A phenylalanine sat in a loop just past a strand of the target, offering an aromatic ring to any partner. That target was ribosome-binding factor A from Verrucomicrobiota, and the partner was a helical minibinder of 75 residues.

The target sequence: MTTRAIRVSEVIRRELSWCFQREVELEGLVLTISAVETSADLKEASIFVSLFDASIPEENLLMILNRHRNEWQKWIGKRLQSKFTPRLTFKIDNSLDRGDRVLRLIEELDKETNTDS

The starting binder: SMSMFEKIEERLNKYLSKKQQKTLKKVVDYAVKHAKTEKEKAPYYKLLANVVYAIRAGDNKLIDYYLKQLEKLTQ

Modelled complex:
């Protein structure tokens, strides 16, 4: 991803996590945003989500998320202060269930804090 | 030898306040004792990944939110 796409992805992740914790339809669900991938033209963003305990079917989770997509796009657009708000596409991620993946994410964080000026 | 949860805790502590470190330690101690299979460990790893992302964003309220979700797993 480009530097601008990375920054937009970080804003989207932060704002969606906040939206998730406020949403009544998601109450009681433990959701993880495993990745946000924003296109180079900043017009689209893929949001990869994982559900902790499979308390509802994946298609039901996607239906809830898609029902709120337009509302959350407007919320995010106000925070981005840009000409475009990326179109959000929600996808299920079943890969974030390993400790070695978490350690790799921390290694990436360590590099960012140690090598960025 | 240290468990995977303890390795993660050790690496995260430098990014966390003392209060957050206490919460994480409670969660890790519980997970080490009670999450034996990879299926049982997975929800902890998923939420820990979100703690990492919240740290990267510099969002202390979001860190607290995901630590609270981790605590709920121990109850």
């Amino acid at each position: 991803m480009t530097t601008r796409a990375i920054r937009v992805s970080e804003v989207i992740r932060r704002e969606l996590s906040w939206c998730f914790q406020r949403e009544v339809e998601l109450e009681g669900l433990v959701l993880t945003i495993s990745a946000v991938e924003t296109s180079a033209d900043l017009k689209e963003a893929s949001i990869f989500v994982s559900l902790f305990d499979a308390s509802i079917p994946e298609e039901n989770l996607l239906m809830i998320l898609n029902r709120h997509r337009n509302e959350w796009q407007k919320w995010i657009g106000k925070r981005l202060q840009s000409k475009f708000t990326p179109r959000l596409t929600f996808k299920i991620d079943n890969s974030l269930d390993r400790g070695d993946r978490v350690l790799r994410l921390i290694e990436e964080l360590d590099k960012e804090t140690n090598t960025d000026s | 030898s240290m468990s995977m949860f303890e390795k993660i805790e050790e690496r995260l502590n430098k990014y966390l306040s003392k209060k957050q470190q206490k919460t994480l330690k409670k969660v890790v101690d519980y997970a080490v004792k009670h999450a034996k299979t990879e299926k049982e460990k997975a929800p902890y790893y998923k939420l820990l990944a979100n703690v990492v992302y919240a740290i990267r964003a510099g969002d202390n309220k979001l860190i607290d939110y995901y630590l609270k979700q981790l605590e709920k797993l121990t109850q």

Every structure and binding outcome here was a prediction, with no measured affinity behind it.

At the start, the binder's first helix lay along the target helix running from Gly99 to Thr113. Its third helix touched that same helix, a neighboring strand and the target's loop phenylalanine, Phe52. Its fourth reached the target's Ser17, Gln21 and Phe52. Each mutant was a change to the binder, made on the best design so far and compared with it.

Predicted binding after Tyr53Gln was about unchanged. In the binder's third helix, the tyrosine had rested against the target's Arg13 and Leu105, whereas glutamine only grazed Leu105. The binder's Lys46 picked up contacts, including a salt bridge to the target's Asp93, which may have offset the loss.

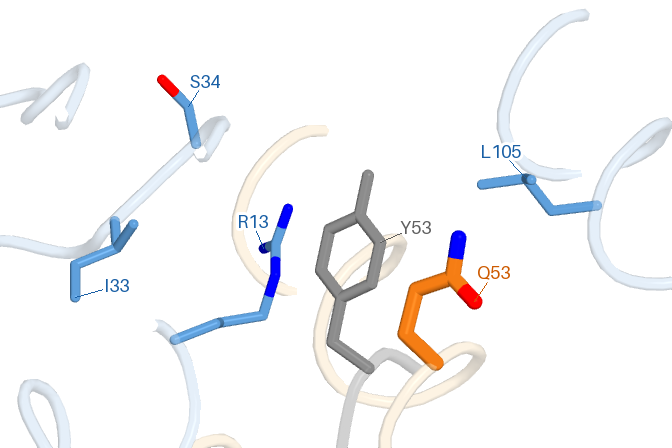
Tyr53Gln, with the old side chain in gray, the new one in orange and the target's Arg13, Ile33, Ser34 and Leu105 in blue. Only one of the repeated predictions is pictured each time, with dashes for its possible hydrogen bonds; the discussion ignores those that don't recur across predictions.

For Asp64Asn, the computed effect on binding was essentially nil. This removed a charge from the fourth helix, at a position where neither side chain made steady contact with the target.

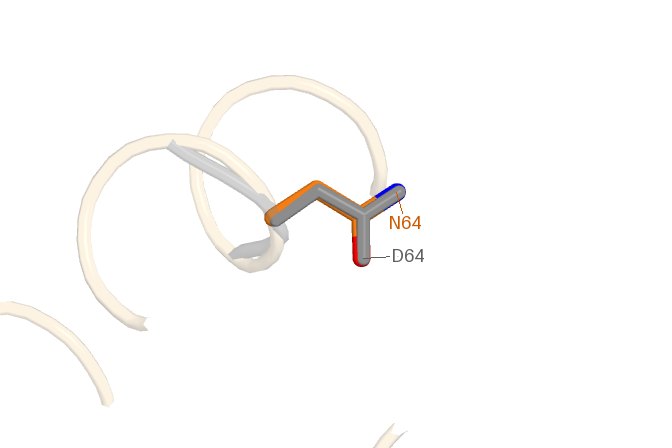
Asp64Asn, with no target residue near enough to be drawn.

Given Tyr15Asn, the model expected diminished binding. This first-helix tyrosine had packed against the target's Leu109 and hydrogen-bonded to Asp110 and Thr113. With asparagine, the binder could no longer be placed confidently. The short amide probably could supply neither the ring's surface nor the hydroxyl's reach.

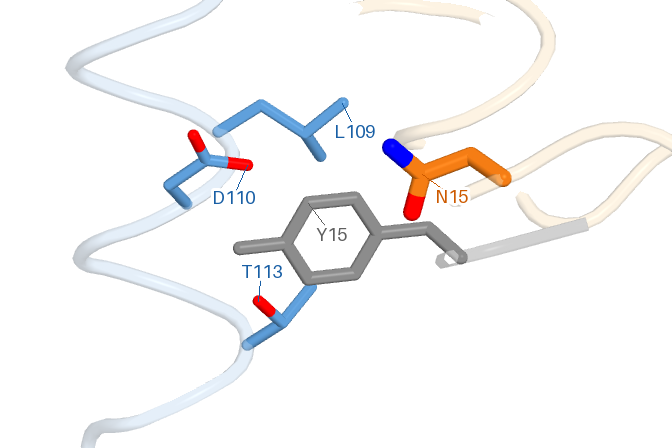
Tyr15Asn beside the target's Leu109, Asp110 and Thr113.

After Leu73Glu, predicted binding stayed about level. The leucine, near the end of the fourth helix, had leaned on the target's Phe52. Glutamate, a poor partner for an aromatic face, made no lasting contact, and the binder shifted on the target at no evident cost.

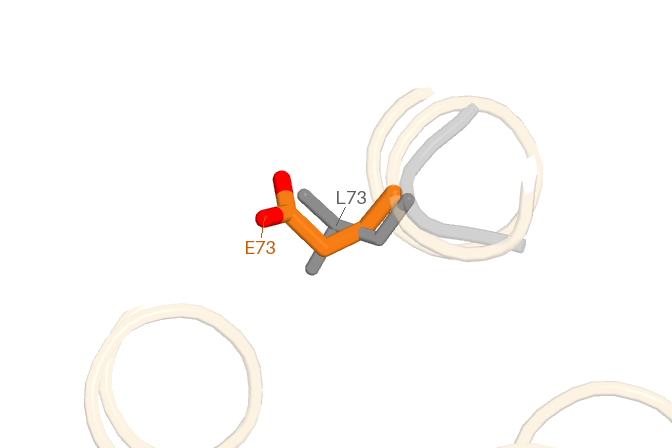
Leu73Glu, with no target residue in drawing range.

The modelled effect of Leu73Gln was also negligible. Glutamine just brushed the target's Phe52, while the binder's Leu47 came to pack against that ring. Together, the two mutants suggested that the leucine's contact was dispensable.

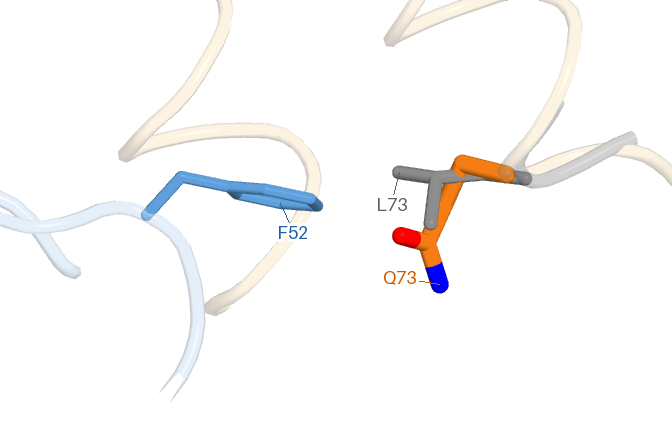
Leu73Gln next to the target's Phe52.

With Tyr65Lys, binding was expected to be much the same. The fourth-helix tyrosine had lain against the target's Gln21, and lysine found no steady partner. The binder's Arg56 also lost its salt bridge to the target's Glu108, so neither contact appeared essential.

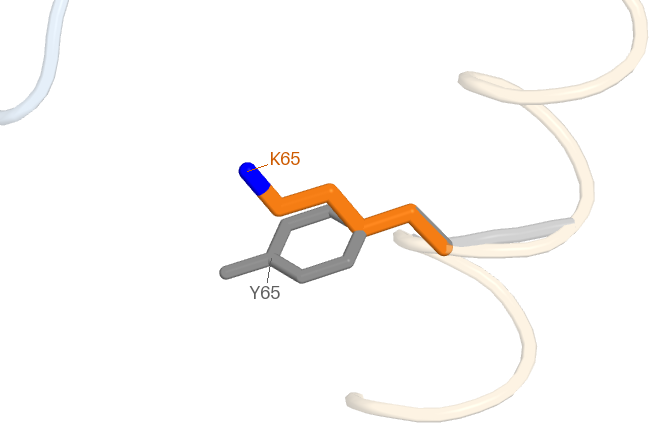
Tyr65Lys, with no target residue close enough to show.

Computed binding after Arg11Asn hardly moved. From the first helix, arginine had packed on the target's Ile106 and formed a salt bridge with Asp110. Asparagine kept the packing and gave up the charge pair, while modest contacts appeared elsewhere, such as the binder's Lys7 against the target's Leu103.

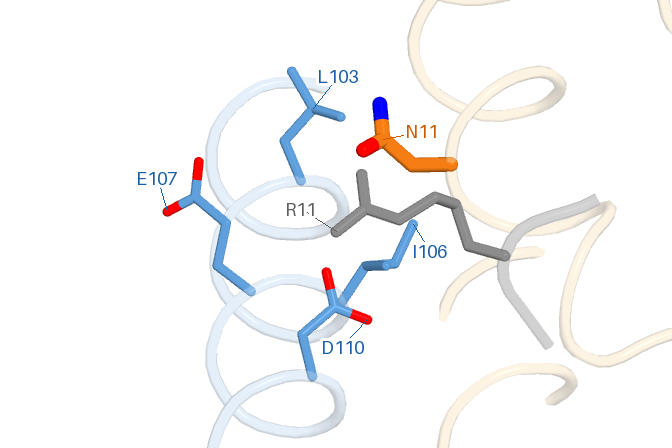
Arg11Asn among the target's Leu103, Ile106, Glu107 and Asp110.

For Leu47Tyr, the predicted effect was null. The third-helix leucine had only skimmed the target's Thr32, and the larger tyrosine made no consistent contact, so the extra surface apparently went unused.

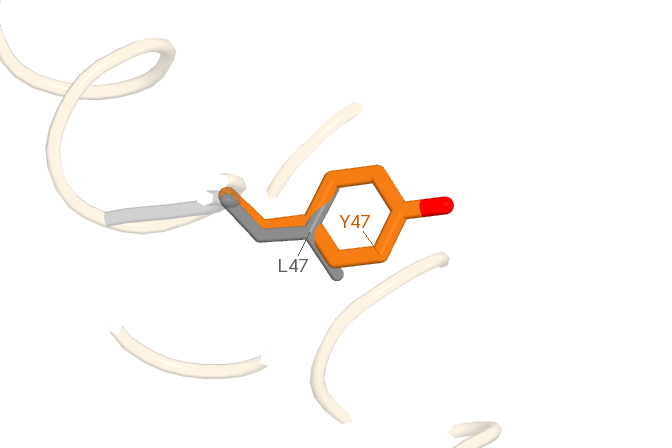
Leu47Tyr, with no target residue near enough to appear.

Given Ile55Phe, the model expected roughly unaltered binding. Both hydrophobic side chains packed from the third helix onto the target's Leu109, so the ring seemed to do the same job. Elsewhere, a salt bridge formed between the binder's Arg11 and the target's Glu107, while the one between the binder's Arg56 and the target's Glu108 disappeared.

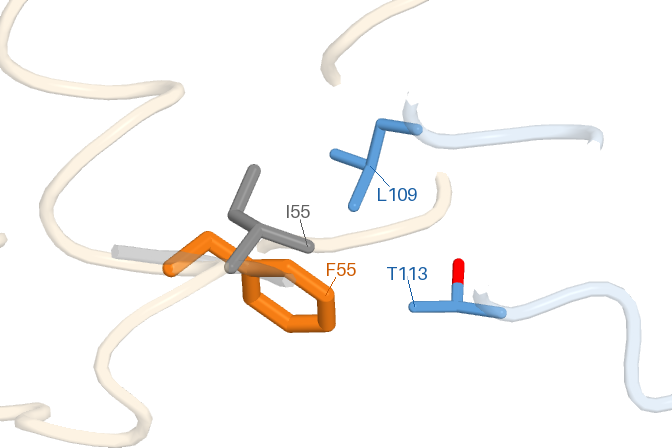
Ile55Phe by the target's Leu109 and Thr113.

Predicted binding after Glu38Ala was about as before. The glutamate, early in the third helix, had only a glancing contact with the target's Asp97, and alanine had none that held. Removing an acid near another acid brought no visible benefit, perhaps because the two scarcely met.

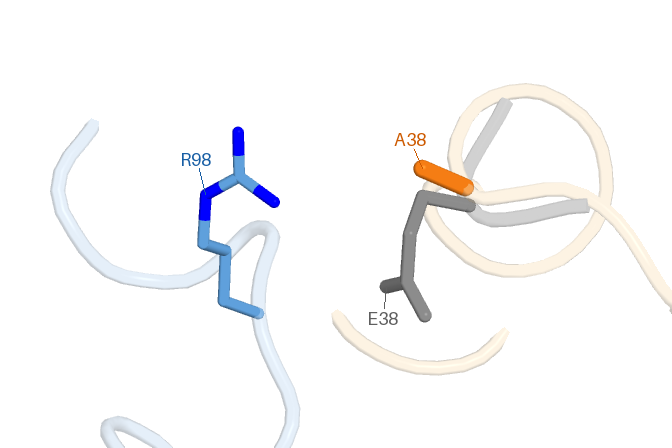
Glu38Ala near the target's Arg98.

The computed effect of Arg11Tyr on binding was unfavorable. Arginine had contacted the target's Ile106 and Asp110, but tyrosine left the complex without a reliable arrangement. Since asparagine had been tolerated here, losing the salt bridge was an unlikely explanation by itself. The bulky, rigid ring may have fitted poorly against the target helix.

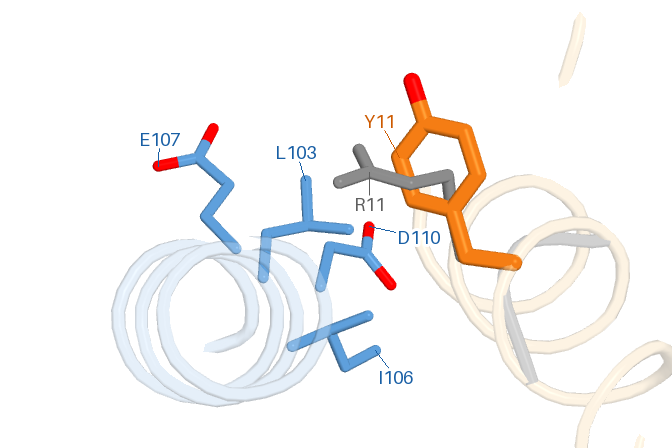
Arg11Tyr, laid onto the earlier design's pose, with the target's Leu103, Ile106, Glu107 and Asp110.

With Tyr15Leu, the model expected weaker binding. Leucine still packed on the target's Leu109 but could not hydrogen-bond to Asp110 or Thr113, and the binder's neighboring Lys14 lost its salt bridge to that aspartate. Taken with the asparagine mutant, this suggested that the position needed both a broad nonpolar surface and a polar tip.

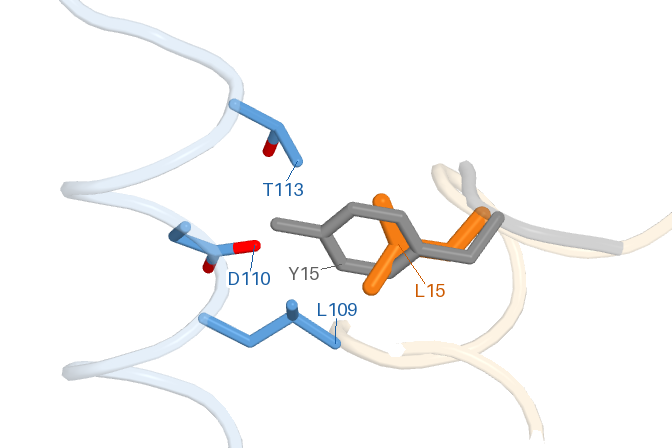
Tyr15Leu facing the target's Leu109, Asp110 and Thr113.

After Arg56Ser, modelled binding was about unchanged. The third-helix arginine had touched the target's Glu10 and formed salt bridges with Glu108 and Glu112, whereas serine made just a hydrogen bond to Glu112. Exposed charge pairs compete with water, which may be why these proved expendable. None of the mutations to this point was carried forward.

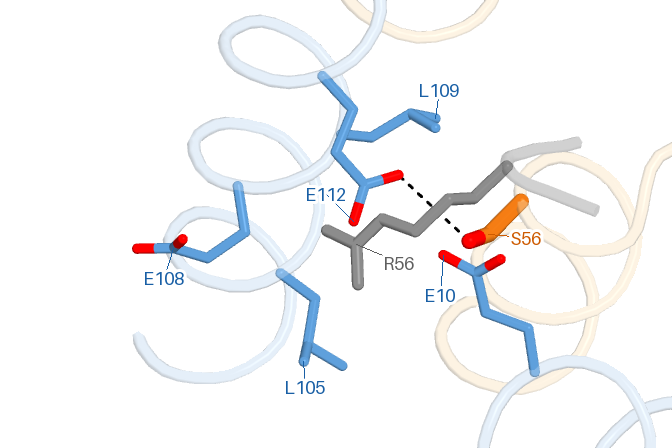
Arg56Ser with the target's Glu10, Leu105, Glu108, Leu109 and Glu112.

For Asn50Phe, the predicted effect on binding was strongly favorable. In the middle of the third helix, asparagine had only grazed the target's Arg13, Thr32 and Ile33. Phenylalanine settled against the target's Val30, Leu31, Thr32, Ser50, Phe52 and Leu96. The binder's Lys46 and Leu47 also gained packing on the target's Phe52, and its Tyr53 on the target's Leu96. The likely explanation was that the ring covered a largely hydrophobic patch that a small amide had left unfilled. This mutant became the best design so far.

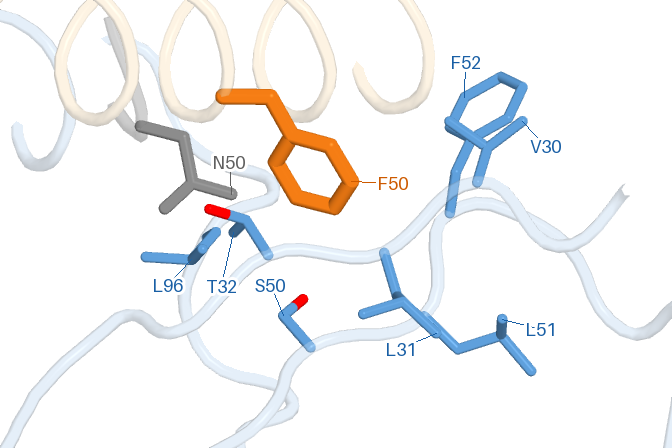
Asn50Phe amid the target's Val30, Leu31, Thr32, Ser50, Leu51, Phe52 and Leu96.

Given Lys46Asn, the model expected greatly diminished binding. One helical turn from the new phenylalanine, the lysine had packed on the target's Phe52 and Leu96 and hydrogen-bonded to the backbone of Leu51, while its own backbone bonded to that of the target's Leu96. Asparagine made only faint contacts with the target's Thr32, Ile33, Ser34 and Arg98. The binder shifted, its Ala49 leaving the target's Leu96 and its Phe50 leaving the target's Val30. Lysine's long carbon chain and terminal amine had probably held this region in register, and the mutation was dropped.

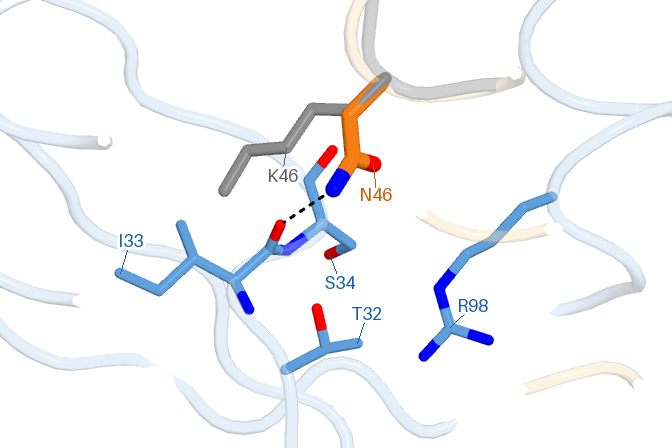
Lys46Asn with the target's Thr32, Ile33, Ser34 and Arg98.

Predicted binding after Ala57Asp was improved. At the end of the third helix, alanine had made no steady contact, but aspartate formed a salt bridge with the target's Arg13. The binder's Leu62 also came to rest on the target's Gln21. Giving the arginine an opposite charge plausibly explained the gain, and the best design so far now carried Asn50Phe/Ala57Asp.

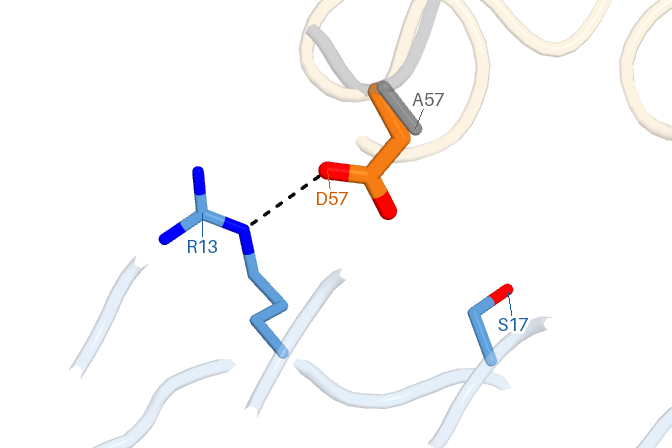
Ala57Asp near the target's Arg13 and Ser17.

The computed effect of Asp59Gln was close to none. From the loop between the third and fourth helices, either side chain hydrogen-bonded to the target's Gln21, so the charge seemed unnecessary. The aspartate was retained.

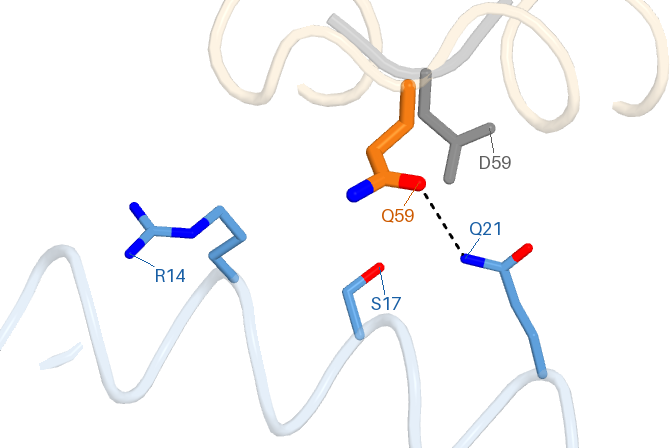
Asp59Gln alongside the target's Arg14, Ser17 and Gln21.

With Pro43Lys, binding was expected to stay about the same. This third-helix position packed on the target's Phe52 before and after, the lysine presumably using its carbon chain in place of the proline ring. The binder's Ala42 gained a contact with the target's Asp97, but the mutation was not kept.

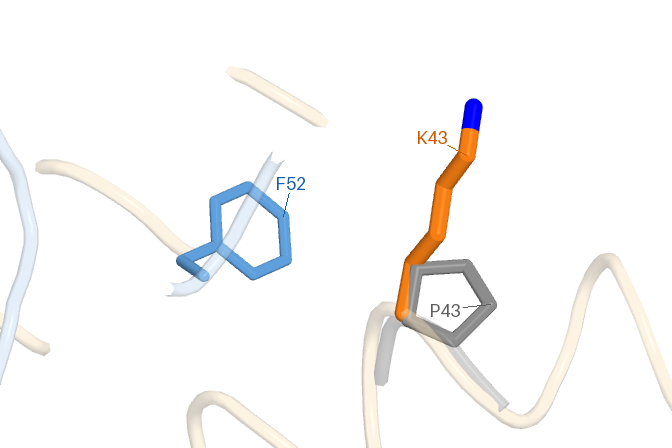
Pro43Lys against the target's Phe52.

Modelled binding after Tyr45His was likewise about unchanged. Both rings lay, from the third helix, along the target's Asp97, Arg98 and Gly99. Histidine added hydrogen bonds to the backbone at Asp97 and Gly99, but these may only have replaced bonds to water, and the tyrosine stayed.

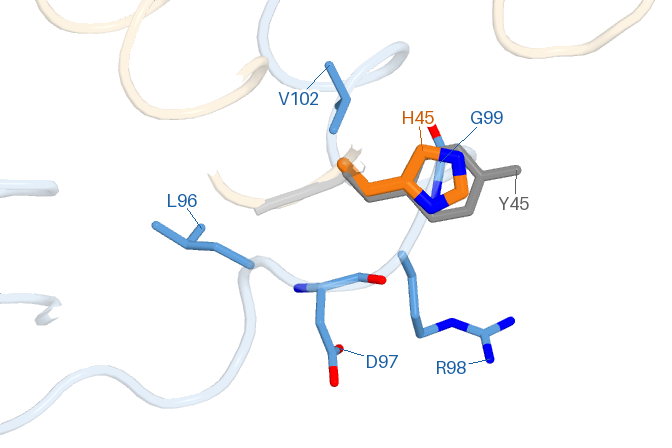
Tyr45His with the target's Leu96, Asp97, Arg98, Gly99 and Val102.

The best design overall was Asn50Phe/Ala57Asp, predicted to bind far better than the starting design and with a confidently modelled interface.

Its sequence: SMSMFEKIEERLNKYLSKKQQKTLKKVVDYAVKHAKTEKEKAPYYKLLAFVVYAIRDGDNKLIDYYLKQLEKLTQ

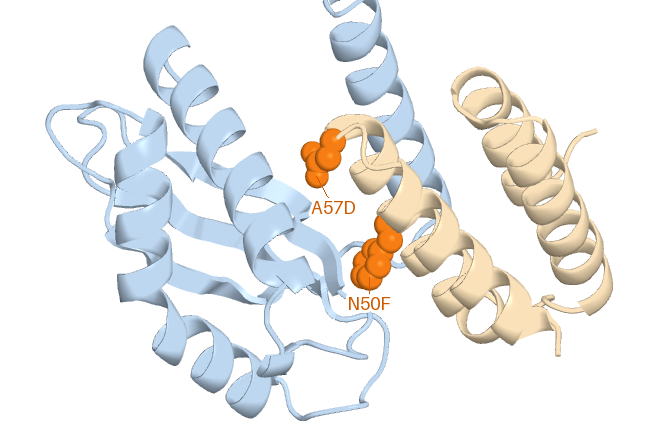
The final complex, with the target in pale blue, the binder in pale orange and the side chains of Asn50Phe/Ala57Asp as orange spheres.

So what did this target want from a binder? Above all, the predictions favored a large hydrophobic ring at binder position 50, on the patch around the target's Val30, Leu31, Phe52 and Leu96. Beside it, they favored lysine at binder position 46, long enough to pack on the target's Phe52 and Leu96 and reach the backbone of Leu51. They also favored tyrosine at binder position 15, joining packing on the target's Leu109 to hydrogen bonds with Asp110 and Thr113, and an acid at binder position 57, opposite the target's Arg13. The binder's Met4, Ile8, Leu12 and Val52 lined the hydrophobic face of the target's helix, though their importance went untested.

The changes to avoid, by these predictions, were shortening the binder's Lys46 to asparagine, replacing its Tyr15 with a small amide or a purely nonpolar leucine, and putting a bulky tyrosine at its position 11. The starting design's salt bridges from Arg11 and Arg56, and its fourth-helix contacts from Tyr65 and Leu73, could each be given up with little change in predicted binding. What the predictions favored most was covering the hydrophobic patch beside the target's Phe52 while keeping the binder's Lys46 and Tyr15 in place.